# A minibinder for a YbaB/EbfC family DNA-binding protein

The surface this binder covers is largely helical and nonpolar. It runs along the target's leucine- and alanine-rich N-terminal region and extends to a short loop and the C-terminal segment. The target is a YbaB/EbfC family DNA-binding protein from Planctomycetota, possibly a single domain of it, and the 90-residue minibinder meets it mainly through binder helices 2 and 3.

Target sequence: MFDKLKAAAGLAGMLKDLPRMQERLLQVKDELGRIQCVGHSSCRRVRAVMNGRIELVSVDIDPAIANAATNGARAELQTAVTEAINDAIRHARREAATRISHTAAEMGIPLPPQLLAHL

Starting binder sequence: SPVARLVGEYMDFINNEDDLLIKINAYTELIMKLRADLVDTIRKAKQAIKNGDSDEVLQALEDKLEMLINTIKSLFMLWLKTIIEYRFSS

Computed backbone of the complex, before any changes:
Amino acid sequence: MFDKLKAAAGLAGMLKDLPRMQERLLQVKDELGRIQCVGHSSCRRVRAVMNGRIELVSVDIDPAIANAATNGARAELQTAVTEAINDAIRHARREAATRISHTAAEMGIPLPPQLLAHL
Amino acid sequence: SPVARLVGEYMDFINNEDDLLIKINAYTELIMKLRADLVDTIRKAKQAIKNGDSDEVLQALEDKLEMLINTIKSLFMLWLKTIIEYRFSS
């Protein structure tokens, strides 16, 4: 009985603020839309900007690689753009996971490892 | 039981709903109703101990506490999962 009462009281206490917890977690979606994450190609001549919702905002290409006239330079540009975008995606996914985890931790919400893998 | 009926009604609604935000709100409403029942059951269990009620009464209250705790924890997991799913939706 006493162990069950202690567990019940702890759960009831944590849930007192459940609507506020929901509001704060849902605000993370809006905040992610306003945050910019930057990815770079390995050559650093292409820069991609992505928001925290994985929406591409812009791509900035160094004129030197953009002005190349050969098929080999075109393939190099295509690779650099792909790399920059994938790097931006990786940063955006990490930022989203960090923000959700940090927000949950501030509120004392346990995030099971299986849910963290889905971030 | 009243708890099983309440949960059943909410889960029927949620399982037929496509809007993630509406699902999240329904989970929160259900969890808060079950929290109210949990708080009331805690009060009853404390009073029953103080009154020296029978082992049968104490066991029934402990069983209800356990059922409410497990039900709420399951719903809280579904609530979190749905919020995480919502973060990338349009």

All structures and effects on binding described here come from computational prediction, not laboratory measurement. Each variant carries one binder mutation and is compared with the working design, the best design up to that point.

## S90D

The binder's terminal S90 only grazes target K29. Relative to the working design, S90D makes the predicted interaction neither stronger nor weaker. Aspartate lies near target K29 and R53 but hardly touches either, probably too loose an arrangement for the opposite charges to matter. Serine stays.

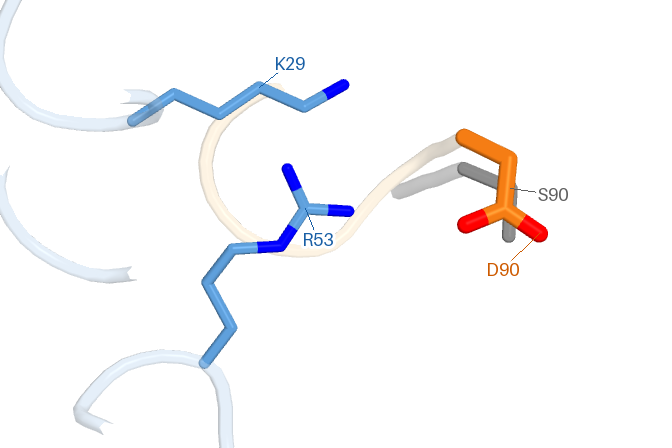
S90D beside target K29 and R53, with the old side chain in gray, the new one in orange and target residues in blue. The close-ups each come from a single predicted structure, whose polar contacts are dashed; the text counts only contacts that most of the models share.

## W79F

In binder helix 3, W79 packs against target L18, M21, Q22 and L25 and hydrogen-bonds to Q22. With W79F, the binder is predicted to be on par with the working design. Phenylalanine keeps contact with L18 and Q22 but cannot form the hydrogen bond, while binder F76 picks up target M21. The full indole ring seems dispensable, but the mutation is not kept.

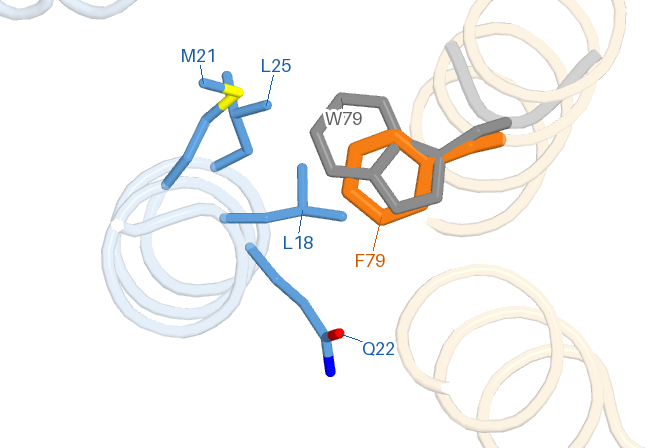
W79F with target L18, M21, Q22 and L25.

## W79M

The same binder tryptophan, lying against target L18, M21, Q22 and L25, now becomes methionine. In the modelled complex, W79M is an affinity-neutral change. Methionine contacts only L18, and binder T28 gains packing against target Q22. Such small adjustments may offset the loss, or the ring's packing may contribute little. The working design is unchanged.

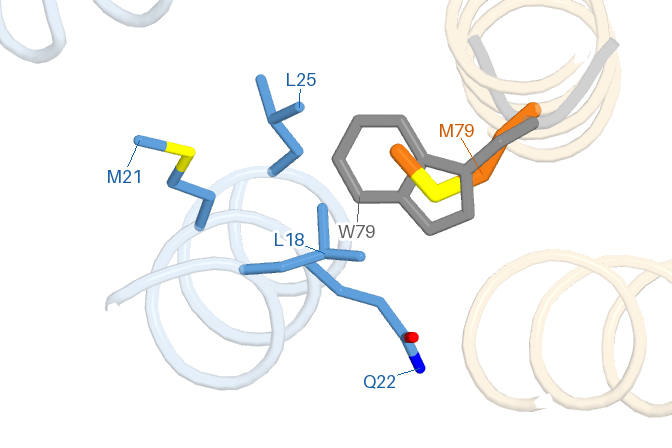
W79M with target L18, M21, Q22 and L25.

## L80R

Binder L80, in helix 3, rests on the target's C-terminal I109, L111 and L115. L80R weakens the predicted interaction relative to the working design. Arginine touches I109 and P112 and hydrogen-bonds to the P110 backbone, but gives up L111 and L115. Binder M77 also loses target P112 and L115. The new bond probably cannot repay the cost of placing a charge in this nonpolar patch, and leucine stays.

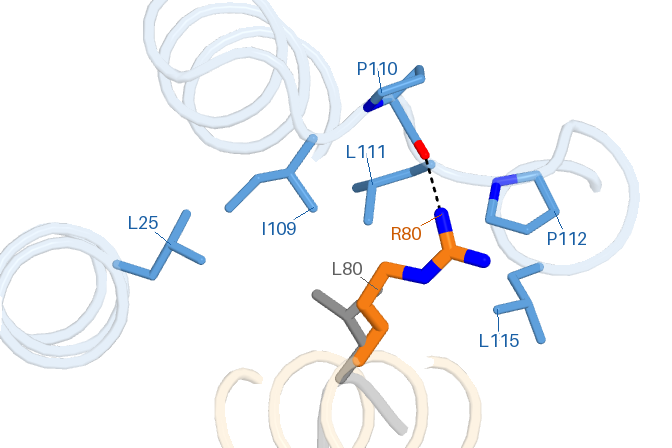
L80R with target L25, I109, P110, L111, P112 and L115.

## I83K

One helical turn along, binder I83 packs against target L25. I83K yields what is predicted to be a far poorer binder than the working design. Lysine still touches L25 and hydrogen-bonds to the target's Q22 backbone, but binder W79 loses its bond to Q22, and binder M77 and L80 lose packing. A charged group beside the target's leucine likely unsettles this part of the interface. Isoleucine is retained.

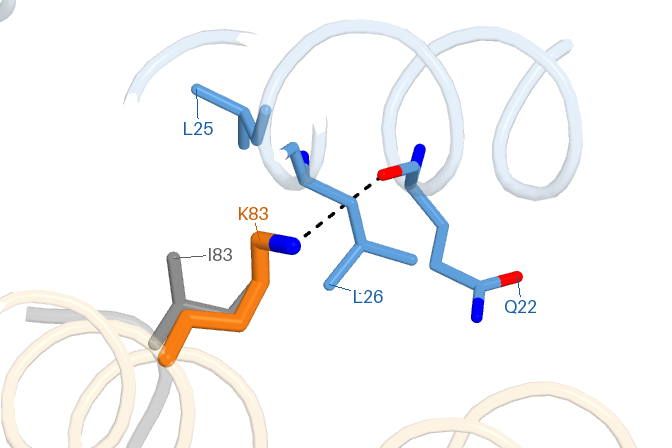
I83K with target Q22, L25 and L26.

## L38V

In binder helix 2, L38 covers target A8, L11 and A12. L38V is computed to be affinity-neutral. The shorter valine reaches only A8, which suggests that the long interface can absorb a small loss of packing here. The working design keeps leucine.

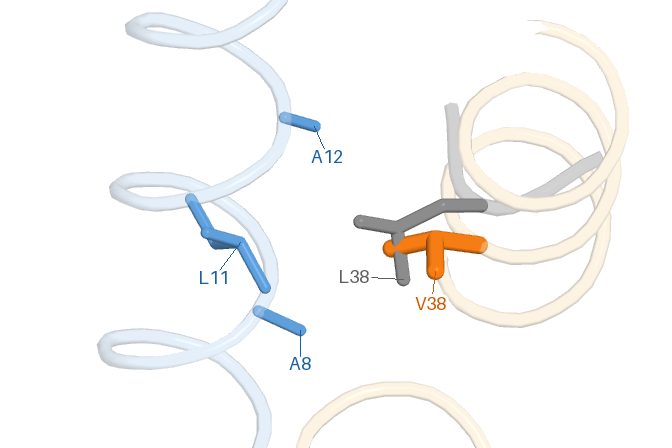
L38V with target A8, L11 and A12.

## I49V

Farther along helix 2, binder I49 meets target M1 and F2. I49V leaves the predicted interaction about as strong as in the working design. Valine just brushes M1, but binder A45 and L58 now pack against that methionine and may compensate. The mutation is set aside.

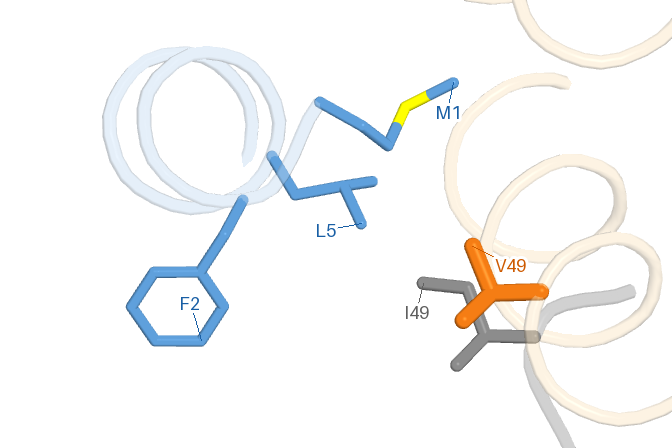
I49V with target M1, F2 and L5.

## R35W

Binder R35, in helix 2, lies along target A12, L15 and K16 and hydrogen-bonds to the A12 backbone. The R35W variant is predicted to bind far more poorly than the working design. The model finds no reliable placement for it, so its contacts are unknown. Plausibly, a rigid, bulky ring cannot reproduce the way arginine's flexible stem packs while its tip reaches the backbone. Arginine stays.

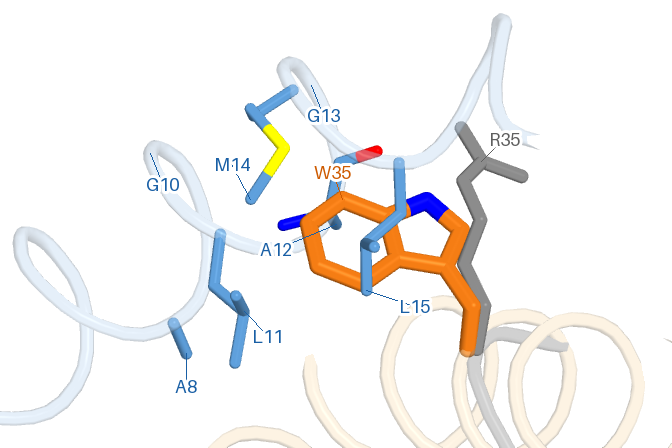
R35W, laid onto the earlier design's pose, with target A8, G10, L11, A12, G13, M14 and L15.

## Y86W

Near the end of helix 3, binder Y86 packs against target L26 and K29, and its backbone hydrogen-bonds to K29. Y86W is affinity-neutral in the prediction. Tryptophan preserves the packing, though not the hydrogen bond, so either aromatic ring appears to serve. Tyrosine remains.

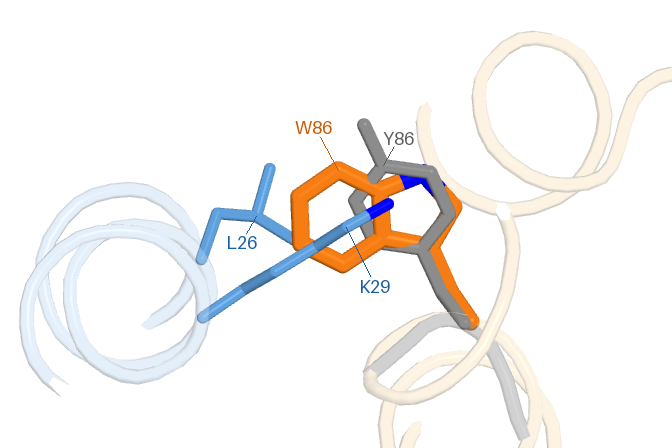
Y86W with target L26 and K29.

## R87N

The next binder residue, R87, packs against target I100. Relative to the working design, R87N makes the predicted interaction stronger. Asparagine hydrogen-bonds to the backbone of target L25 and K29 and packs against V28 and K29. Binder F88 gains target I100 and L119, although binder W79 loses its bond to target Q22.

The short amide seems suited to gripping the target's main chain while leaving room for the neighboring phenylalanine. Removing a positive charge near target K29 may also help. R87N joins the working design.

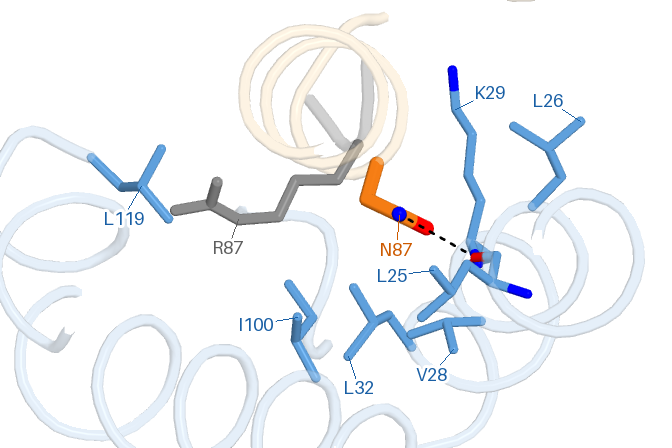
R87N with target L25, L26, V28, K29, L32, I100 and L119.

## A4D

Binder A4, in helix 1, has no consistent contact with the target. The A4D variant is expected to bind about as well as the working design. Aspartate makes no lasting contact either, which presumably explains the outcome. It is not adopted.

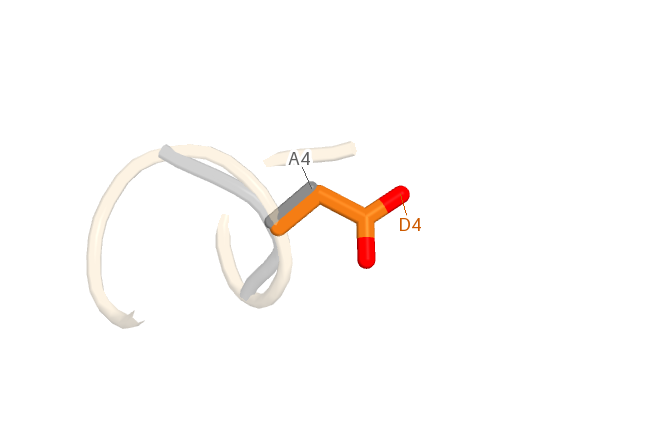
A4D, with no target residue close enough to be drawn.

## I42L

In the working design, I42 of binder helix 2 packs against target L5 and A8. I42L is modelled as an affinity-neutral change. Leucine adds target A9, while binder L65 loses target L5, apparently an even exchange. Isoleucine stays.

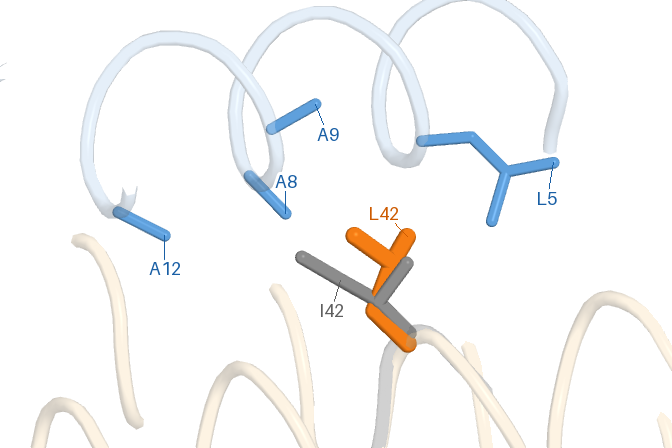
I42L with target L5, A8, A9 and A12.

## I42D

Aspartate now replaces the same binder isoleucine over target L5 and A8. I42D makes the predicted interaction neither stronger nor weaker. Aspartate scarcely touches either residue, and several other packing contacts disappear, although binder K46 takes up target L5. The contacts do not readily explain why a charge is tolerated here. The working design is unchanged.

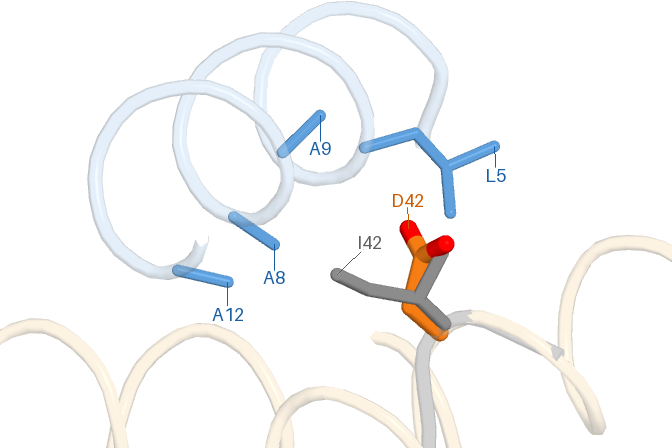
I42D with target L5, A8, A9 and A12.

## F88H

At the end of binder helix 3, F88 now packs against target A96, I100 and L119. The F88H variant is predicted to match the working design. Histidine trades that packing for a hydrogen bond to the target's H118 backbone, and the two arrangements may be of similar value. Phenylalanine is retained.

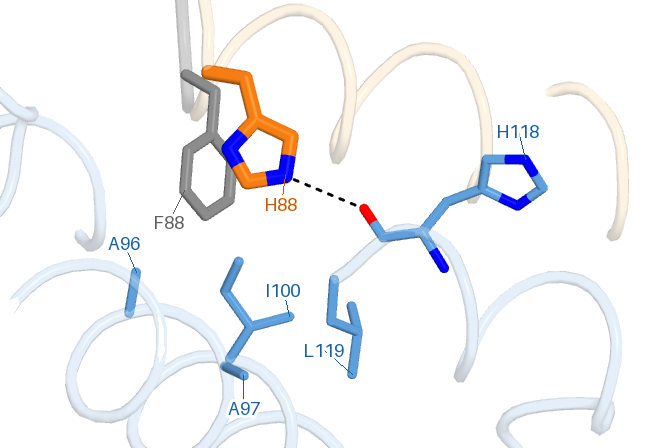
F88H with target A96, A97, I100, H118 and L119.

## I31V

Binder I31, in helix 2, sits against target L15 and L18. I31V is computed to have a neutral effect on affinity. Valine keeps both contacts, probably because it preserves isoleucine's branched, nonpolar shape, though binder I72 loses target L15. The mutation is not carried forward.

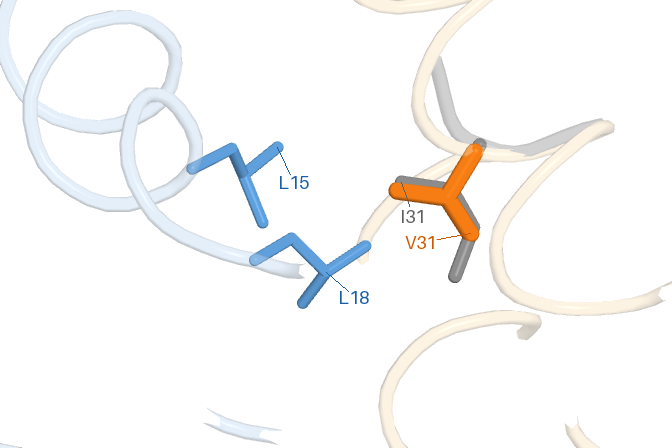
I31V with target L15 and L18.

## W79Q

With R87N in place, binder W79 still packs against target L18, M21, Q22 and L25 but no longer hydrogen-bonds to Q22. W79Q strengthens the predicted interaction relative to the working design. Glutamine gives up the packing and hydrogen-bonds to Q22. Elsewhere, binder I24 gains target L26 and binder F88 gains target R53.

Together with the neutral phenylalanine and methionine variants, this suggests that bulk matters little here and that a flexible amide suits the target's glutamine. Those variants lacked R87N, however, so the comparison is imperfect. W79Q joins R87N in the working design.

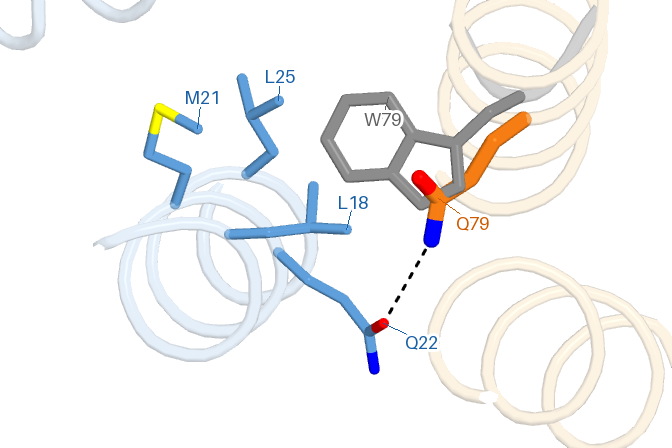
W79Q with target L18, M21, Q22 and L25.

## F76Q

Binder F76, in helix 3, bridges target L18 and I109. F76Q gives a far poorer predicted binder than the working design. Glutamine loses both contacts and merely skims target L11 and L15. Unlike binder position 79, this site appears to offer an amide no partner, and it probably needs a nonpolar group to span the two target segments. Phenylalanine stays.

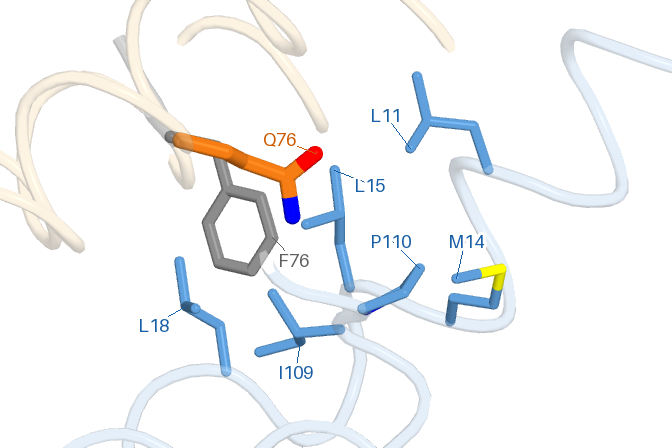
F76Q with target L11, M14, L15, L18, I109 and P110.

## T28Q

In binder helix 2, T28 packs against target L18 and hydrogen-bonds to Q22. In the modelled complex, T28Q sharply reduces affinity. Glutamine touches L18, P19 and Q22 but loses the hydrogen bond, and binder I24 loses target L26. The longer side chain likely cannot position its polar group where threonine holds its hydroxyl. Threonine is kept.

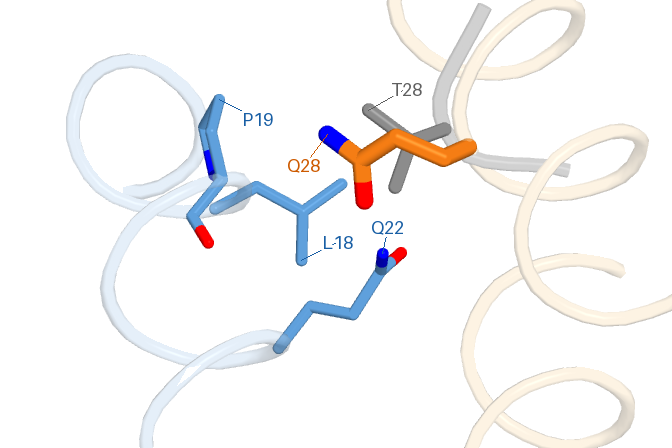
T28Q with target L18, P19 and Q22.

## N25V

One turn earlier in helix 2, binder N25 also hydrogen-bonds to target Q22. Relative to the working design, N25V makes the predicted interaction weaker. Valine has no polar side-chain group and makes only glancing contact with Q22. The lost bond is the likely cause, and new packing between binder T28 and target P19 does not appear to make up for it. Asparagine stays.

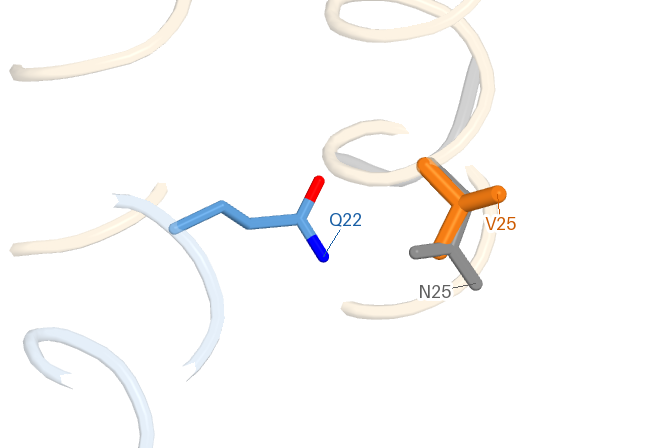
N25V with target Q22.

## The design with W79Q+R87N

The best design overall carries W79Q+R87N. It is predicted to bind far better than the starting design, and its interface is modelled with confidence.

Final binder sequence: SPVARLVGEYMDFINNEDDLLIKINAYTELIMKLRADLVDTIRKAKQAIKNGDSDEVLQALEDKLEMLINTIKSLFMLQLKTIIEYNFSS

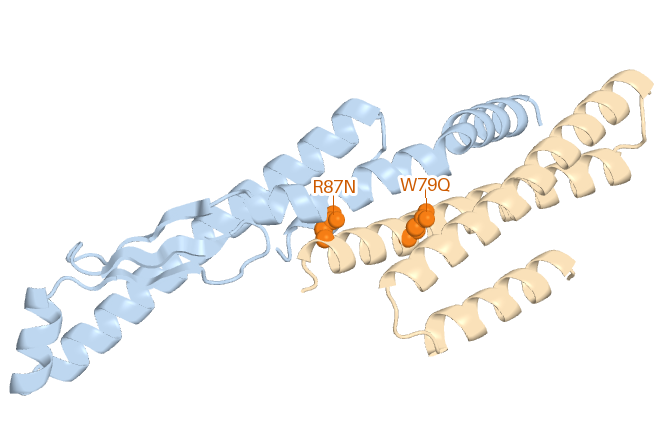
The whole final complex, with the target in pale blue, the binder in pale orange and the side chains that differ from the start as orange spheres.

## What this target wants from a binder

The predictions favor nonpolar packing combined with well-placed hydrogen bonds. Binder F76, L80 and I83 supply key packing against target L18, L25, L26, I109 and L115. Target Q22 is best met by uncharged polar side chains of suitable length, namely binder N25, T28 and Q79. Binder R35 and N87 reach the target's backbone at A12 and K29, respectively, with a long, flexible side chain suiting the first site and a short amide the second.

Binder positions 4, 31, 38, 42, 49, 86, 88 and 90 tolerate the substitutions tried, without predicted gain. The changes the predictions disfavor are a positive charge at binder position 80 or 83, a polar replacement for F76, a bulky ring in place of R35, and substitutions at 25 or 28 that give up a hydrogen bond to target Q22.